Biochemist: The target is a DNA-binding transcriptional regulator of the ArsR family, possibly just one domain: MSSSGTDHRLEDIAVRDTRVSDAIDEPMRAMILDILSEEALTATEVHGRLEDRSVDRTENTVRHHINELRDAGLVDVVRFEEGRGGTTKYYHANTIVLSYSLPASADDAVEEMIEAVQPQIGDALDTLTKDHDDAIAEIVADMQPCEHCQTQKYETYVLLTVLRRAFVRGHRDS

The starting design is a 64-residue minibinder: MYVVLNREQFEELQRRFLEHPEDFAGYTEEEKLELQIDFEIGDVFFDLREGNPNAKVVIKLPER

Backbone model:
Amino acid sequence: MSSSGTDHRLEDIAVRDTRVSDAIDEPMRAMILDILSEEALTATEVHGRLEDRSVDRTENTVRHHINELRDAGLVDVVRFEEGRGGTTKYYHANTIVLSYSLPASADDAVEEMIEAVQPQIGDALDTLTKDHDDAIAEIVADMQPCEHCQTQKYETYVLLTVLRRAFVRGHRDS
Amino acid sequence: MYVVLNREQFEELQRRFLEHPEDFAGYTEEEKLELQIDFEIGDVFFDLREGNPNAKVVIKLPER
Repeated sequence: MSSSGTDHRLEDIAVRDTRVSDAIDEPMRAMILDILSEEALTATEVHGRLEDRSVDRTENTVRHHINELRDAGLVDVVRFEEGRGGTTKYYHANTIVLSYSLPASADDAVEEMIEAVQPQIGDALDTLTKDHDDAIAEIVADMQPCEHCQTQKYETYVLLTVLRRAFVRGHRDS
Repeated sequence: MYVVLNREQFEELQRRFLEHPEDFAGYTEEEKLELQIDFEIGDVFFDLREGNPNAKVVIKLPER
């Protein structure tokens, strides 16, 4: 007997990629990819952003990880800048990771942590959607192609971007 | 596991999620909500990267 029909149908769309998995399983490379998803940066600038997140690694180590991401096809060189010391490369992620895996053995601990922080996340979302609704609406209007286009996905994108940046700032200060 | 999708593949997965929910019956409600959020963010990402043939997303899909 065959497995579930659902599994077979999704396999024709979804291709497992072990090279990508290997590249982003390293936490530092996942952070670098996230940083480069927001804007095009030089390796020096990526290093600075990691210092802002309290990640203390050498710039040479950061360059190595950027090269690993580039070799995996996740980061492009999008422009060059000529200067005194030669050519400076600007990198930009061509890939965004929408969801990350954790070890299956961690499921119970993760559930417990979610339950512990869920109310505070709810409060943060309430603050954003109730007290900053006009600001969100202005940002969404600037991002979307027309006034009557689907706004929900842009609102979600803005909310998650704000929460991610707040997380980075909070992690730096703790 | 991680699945890598270009825009065409991503839009096809999204279309199936919306039009053929029976194909996702094995997913929990939380898994479906997480996937719906992934679709919203991925749509915006591809819009912002329109014109880049290398643009792609990585999604974790439940194994069933």

Where does it sit?

Structural biologist: Its second strand pairs with the target backbone from Asn94 to Leu98. Its second helix lies against target Ile96, Leu98 and the helix carrying Lys153 and Tyr157, while its first strand and helix meet the target's N-terminal region. Every structure and every gain, loss or tie here is a computational estimate, not a measurement.

Biochemist: The starting design is our incumbent. Is a mutant with E22F, D23E, A55V and K56E an improvement or a regression?

Structural biologist: A predicted regression. In the binder's second strand, Glu56 keeps the backbone pairing but loses the lysine's hydrogen bonds to target Gly73, Asn94 and Thr95. The loop's salt bridge from position 23 to target Arg9 also goes, so the blame could be shared.

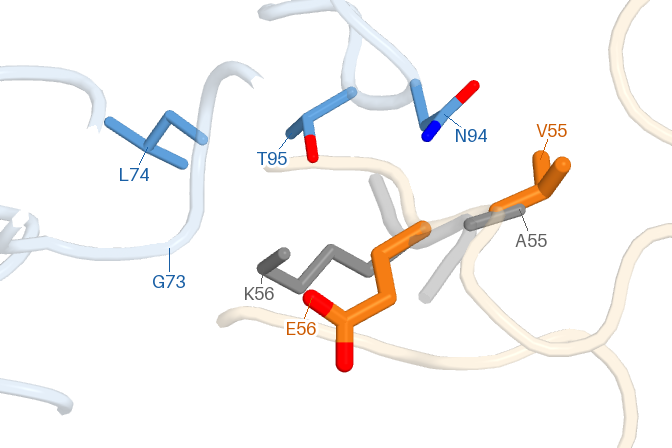
K56E and A55V near target Gly73, Asn94 and Thr95, with old side chains gray, new ones orange and target residues blue. Dashes in these pictures mark polar contacts in a single prediction; a bond that most other predictions lack is treated as absent in the text.

Biochemist: Does K56H alone retain, exceed or fall short of the incumbent's binding?

Structural biologist: It is predicted to fall short. Histidine still touches target Thr95 but loses the same hydrogen bonds. Lysine's long reach and terminal amine probably suit this polar patch.

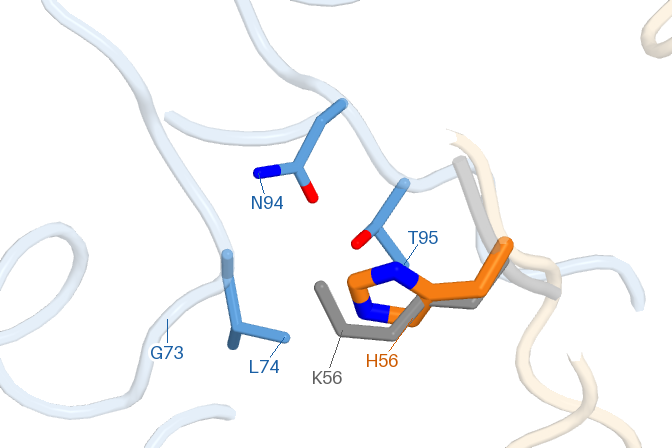
K56H beside target Gly73, Asn94 and Thr95.

Biochemist: Say we make Y2F, D23R, E40Q and R64Q. Gain, loss or no real change?

Structural biologist: No real predicted change, so the incumbent stays. In the binder's first strand, Phe2 lacks the hydroxyl that bonded to target Ser101's backbone. Binder Arg23 trades target Arg9 for His8, and Gln40 preserves the hydrogen bond to target Thr156. Small effects may cancel.

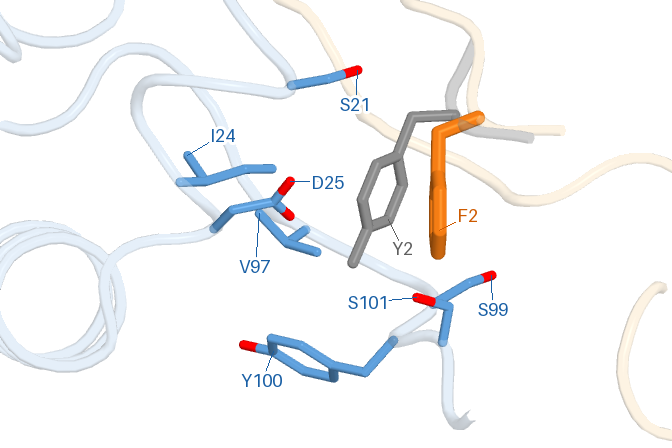
Y2F among target Ser21, Ile24, Tyr100 and Ser101.

Biochemist: True or false: V58W binds less tightly than the incumbent.

Structural biologist: True in the prediction, by a wide margin, with no reliable binding mode. Binder Val58 pairs with the backbone of target Ile96 and Leu98 and rests against Val97. Tryptophan is probably too bulky to let the strands meet.

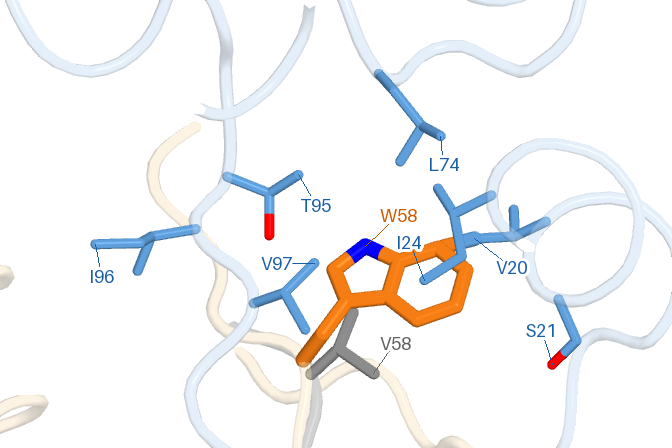
V58W near target Val20, Ile96 and Val97.

Biochemist: Do I41F, V44M, L48V and E63W together improve on the incumbent?

Structural biologist: They are a large predicted regression, and the complex becomes uncertain. Binder Ile41, Val44 and Leu48 form a hydrophobic helix face against target Tyr157, and Glu63 pairs with target Arg16. Reshaping that face may spoil the fit, though no swap is isolated.

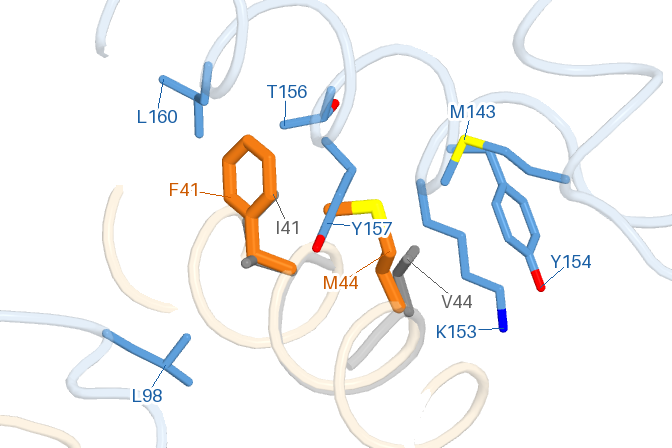
I41F and V44M overlaid on the earlier pose, near target Leu98, Lys153 and Tyr157.

Biochemist: Does E40F retain the incumbent's binding?

Structural biologist: It falls far short computationally, without a trustworthy placement. Binder Glu40, in the second helix, lies along target Lys153 and hydrogen-bonds to Thr156. Glutamine kept both contacts, so I suspect a flexible polar side chain matters more than charge.

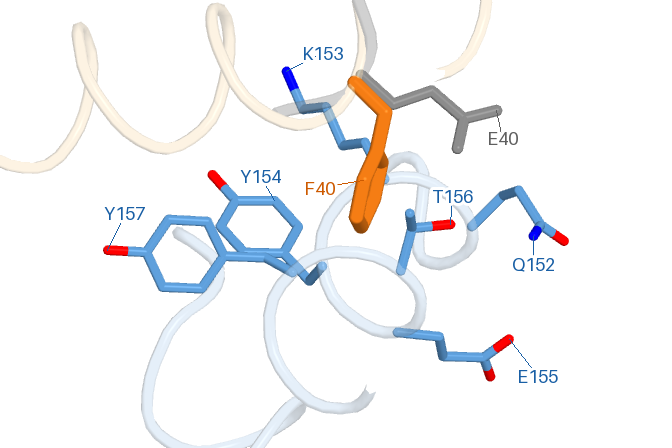
E40F overlaid on the earlier pose, near target Lys153 and Thr156.

Biochemist: Gain or loss for E12S, R16Y, L48M and R49V?

Structural biologist: A predicted loss. In the binder's first helix, Ser12 only grazes target Ile13, and Tyr16 gives up a salt bridge to target Asp12 while touching more of the nearby loop. Binder Met48 still meets target Tyr157, but Val49 loses the arginine's hydrogen bonds. The costs can't be separated.

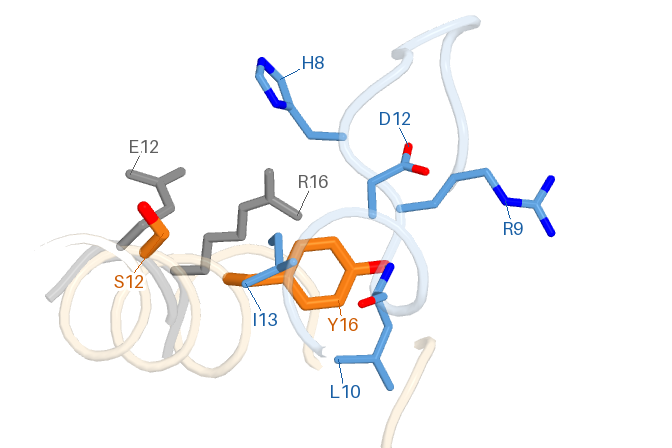
R16Y and E12S near target Arg9, Leu10, Asp12 and Ile13.

Biochemist: True or false: E12R, E40D, F45Q and N54H together weaken binding.

Structural biologist: True, as modelled. The shorter binder Asp40 no longer bonds to target Thr156, and Gln45 loses target Thr95 while putting a polar group against Ile96. Binder His54 loosens from target Asn94. Binder Arg12's new bond to target Asp12's backbone apparently doesn't compensate.

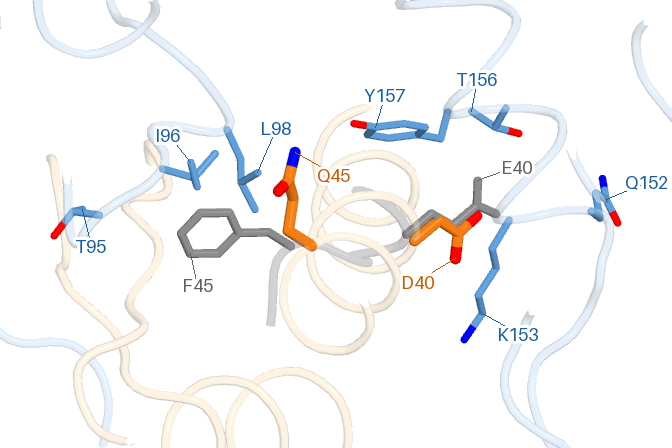
F45Q and E40D near target Thr95, Ile96, Lys153 and Thr156.

Biochemist: Is R49L an improvement or a regression?

Structural biologist: Neither; it is predicted on par and isn't kept. Binder Arg49, late in the second helix, hydrogen-bonds to target Ser37, His92 and Ala93, whereas leucine simply leans against Asn94. Those bonds may barely repay the cost of displacing water.

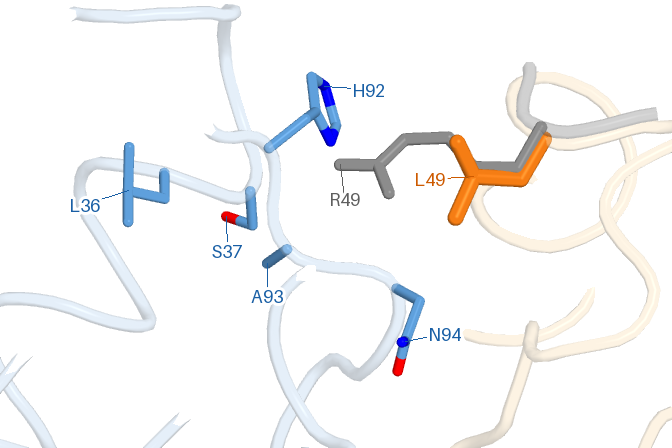
R49L near target Ser37, His92, Ala93 and Asn94.

Biochemist: Does R16V retain, exceed or fall short of the incumbent?

Structural biologist: It exceeds it in predicted binding and becomes the incumbent. Valine gives up bonds to target Arg9 and Asp12 but keeps the Ile13 contact. Elsewhere, binder Met1, Phe10 and His20 gain contacts with target Ala14, Leu98 and Arg9, respectively. A compact hydrophobic residue may let the surfaces settle closer.

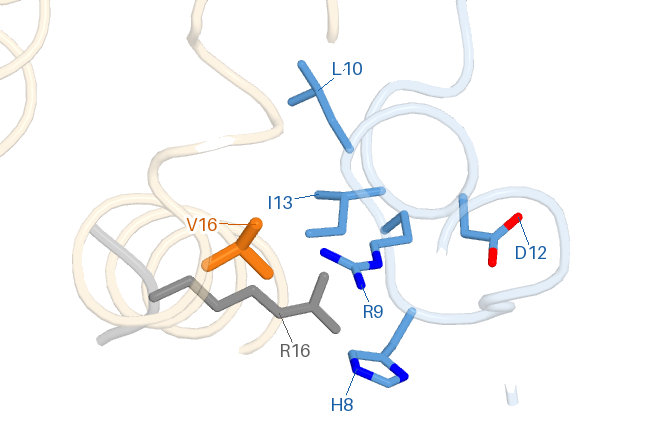
R16V near target Arg9, Asp12 and Ile13.

Biochemist: Say we add V4N, Q9L, E12V and D43Q. Gain or loss?

Structural biologist: A large predicted loss. Binder Asn4 loses valine's contacts with target Asp17 and Val20, and Gln43 trades a salt bridge with target Lys153 for contact with Arg164. Binder Leu9 makes no steady contact, while Val12 stays by target Ile13. Either lost anchor could matter.

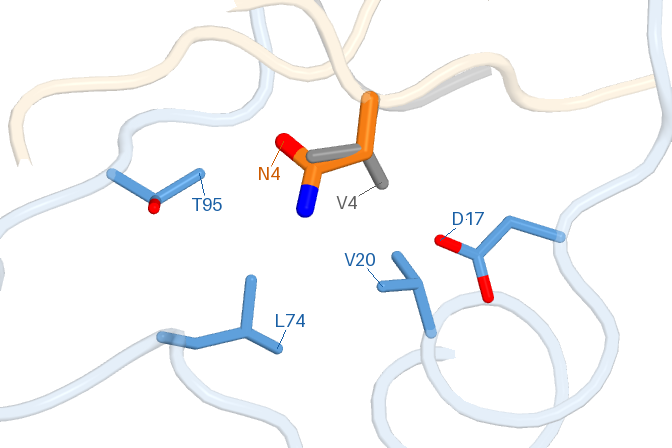
V4N near target Asp17, Val20 and Thr95, with the old binder overlaid on the new pose.

Biochemist: True or false: the mutant with D23E, E30Q, F45M and R49Q binds less tightly.

Structural biologist: True, and much less tightly by prediction. Binder Glu23 loses the salt bridge to target Arg9, Met45 loses target Thr95, and Gln49 holds nothing steadily. Removing binder Glu30's charge near target Glu111 doesn't rescue it. Similar losses at 23 and 49 were tolerated before, so I tentatively suspect the missing ring at 45.

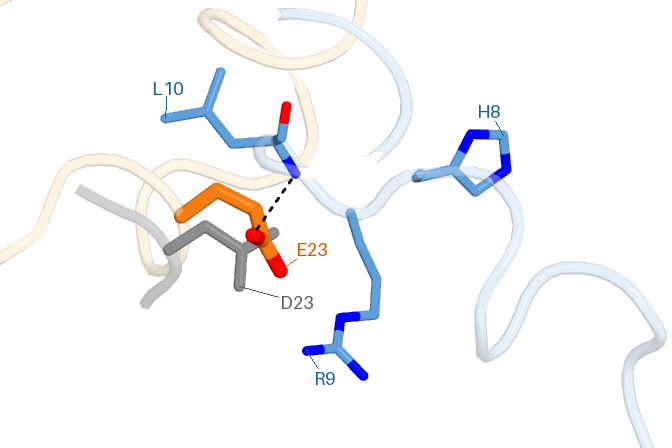
D23E beside target His8, Arg9 and Leu10.

Biochemist: Improvement or regression for V57F?

Structural biologist: A computed regression. This residue of the pairing strand still touches target Ile96 and Leu98, but binder Phe10 and Asp38 both lose Leu98. The larger ring probably crowds its neighbors.

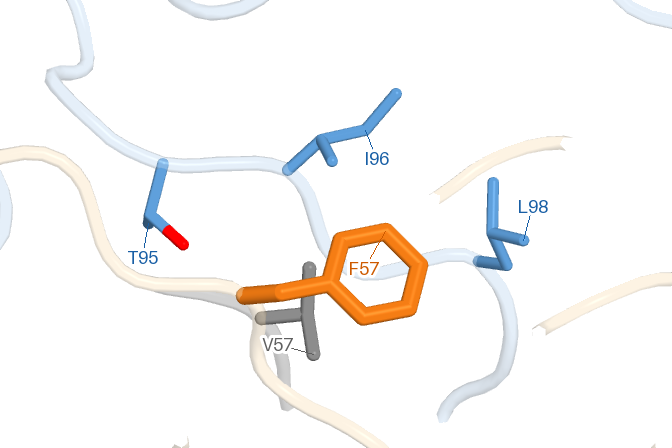
V57F beside target Ile96 and Leu98.

Biochemist: Do V16R, E40F, F45L and K60P together exceed the incumbent, match it or fall short?

Structural biologist: They are predicted to fall far short, with no dependable docking. This undoes the useful swap at 16 and repeats E40F, which might suffice by itself. We learn little about binder position 45, against target Ile96, or 60, against Ser99.

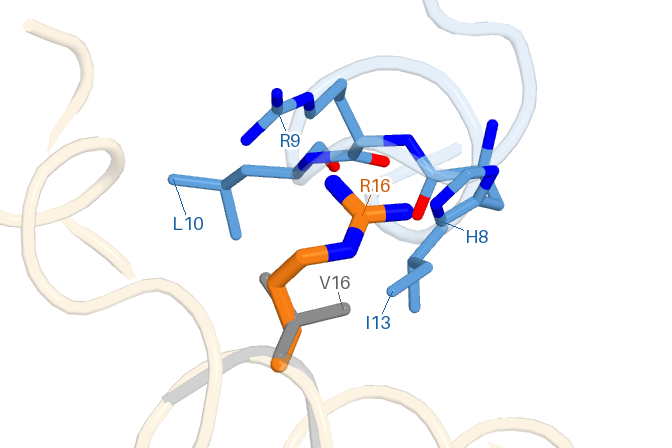
V16R overlaid on the earlier pose, near target Arg9, Leu10 and Ile13.

Biochemist: What about F10W, R15M, E30M and K60P: gain, loss or no real change?

Structural biologist: A predicted gain, and all four enter the incumbent. Binder Trp10 keeps the contact with target Leu98. Binder Pro60, lacking a backbone NH, loses the hydrogen bond to target Ser99 but nestles against Ser99 and Tyr100. Binder Met15 and Met30 have no stable contacts, though losing Glu30 may relieve repulsion from target Glu111. No single swap can take the credit.

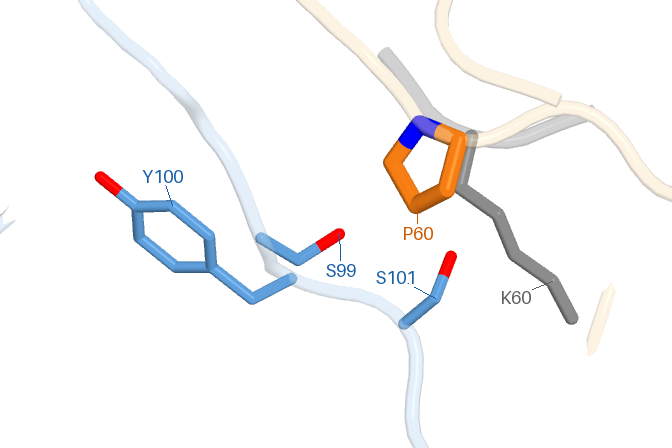
K60P beside target Ser99, Tyr100 and Ser101.

Biochemist: True or false: adding V3Y, E12S, F45Y and E63Q weakens binding.

Structural biologist: True; the predicted drop is large and the arrangement unresolved. The swaps remove binder Glu12's bond to target His8 and Glu63's charge pairing with target Arg16. They also add bulk by target Ala14 and a hydroxyl near Ile96. Any could contribute.

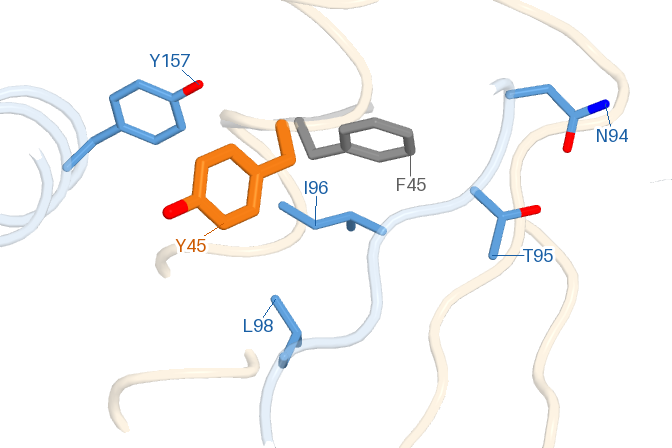
F45Y overlaid on the earlier pose, near target Asn94, Thr95 and Ile96.

Biochemist: Is D43N an improvement or a regression?

Structural biologist: A large predicted regression. Asparagine is nearly aspartate's size but can't form the salt bridge to target Lys153. The binder shifts, Asn43 ends up against target Arg164, and distant contacts with target His8, Leu10 and Tyr100 break. D43Q made the same trade, suggesting that this charge positions the second helix.

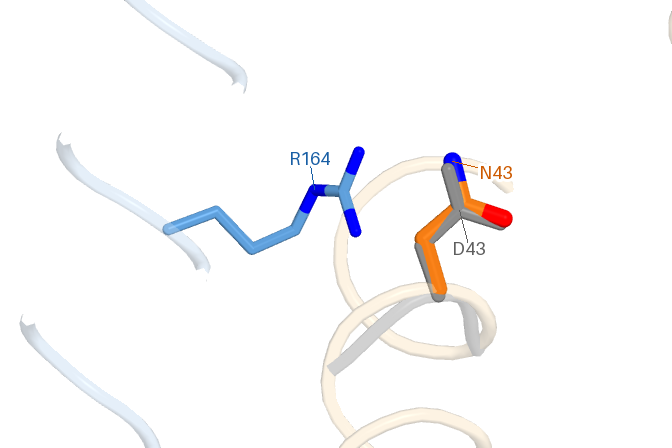
D43N near target Arg164, with the old binder overlaid on the new pose.

Biochemist: Does V57Y retain, exceed or fall short of the incumbent's binding?

Structural biologist: It is expected to fall far short, and no convincing complex emerges. As with phenylalanine, a ring probably overfills the space by target Ile96 and Leu98, and burying a hydroxyl may add to the cost.

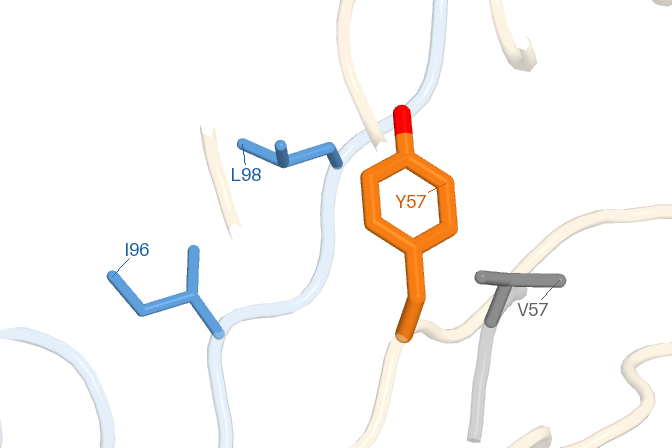
V57Y beside target Ile96 and Leu98.

Biochemist: Which design is best overall?

Structural biologist: The one carrying F10W, R15M, R16V, E30M and K60P, with a confidently modelled interface and far better predicted binding than the start: MYVVLNREQWEELQMVFLEHPEDFAGYTEMEKLELQIDFEIGDVFFDLREGNPNAKVVIPLPER

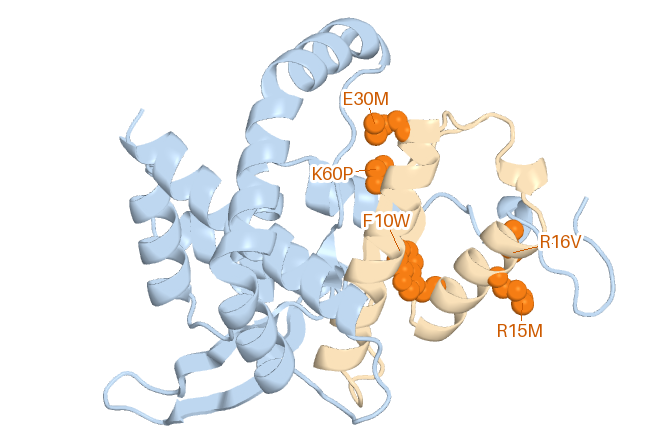
The whole final complex, with the target pale blue, the binder pale orange and side chains that differ from the start as orange spheres.

Biochemist: So what does this target want from a binder?

Structural biologist: The predictions favor a strand paired with target Asn94 to Leu98, carrying lysine at binder position 56 for hydrogen bonds and compact valines at 57 and 58. On the binder's second helix, they favor a negative charge at 43 for target Lys153 and a flexible polar residue at 40 for Thr156. Binder Ile41, Val44, Phe45 and Leu48 cover the hydrophobic surface around target Ile96, Leu98 and Tyr157, although the evidence for them comes only from combined swaps.

At binder position 16, valine is favored over arginine against target Ile13, while 49 tolerates leucine. Trp10, Met15, Met30 and Pro60 in the binder are supported only as a group. The predictions argue against aromatic rings at 40, 57 or 58, replacing Lys56 with histidine, and neutralizing Asp43.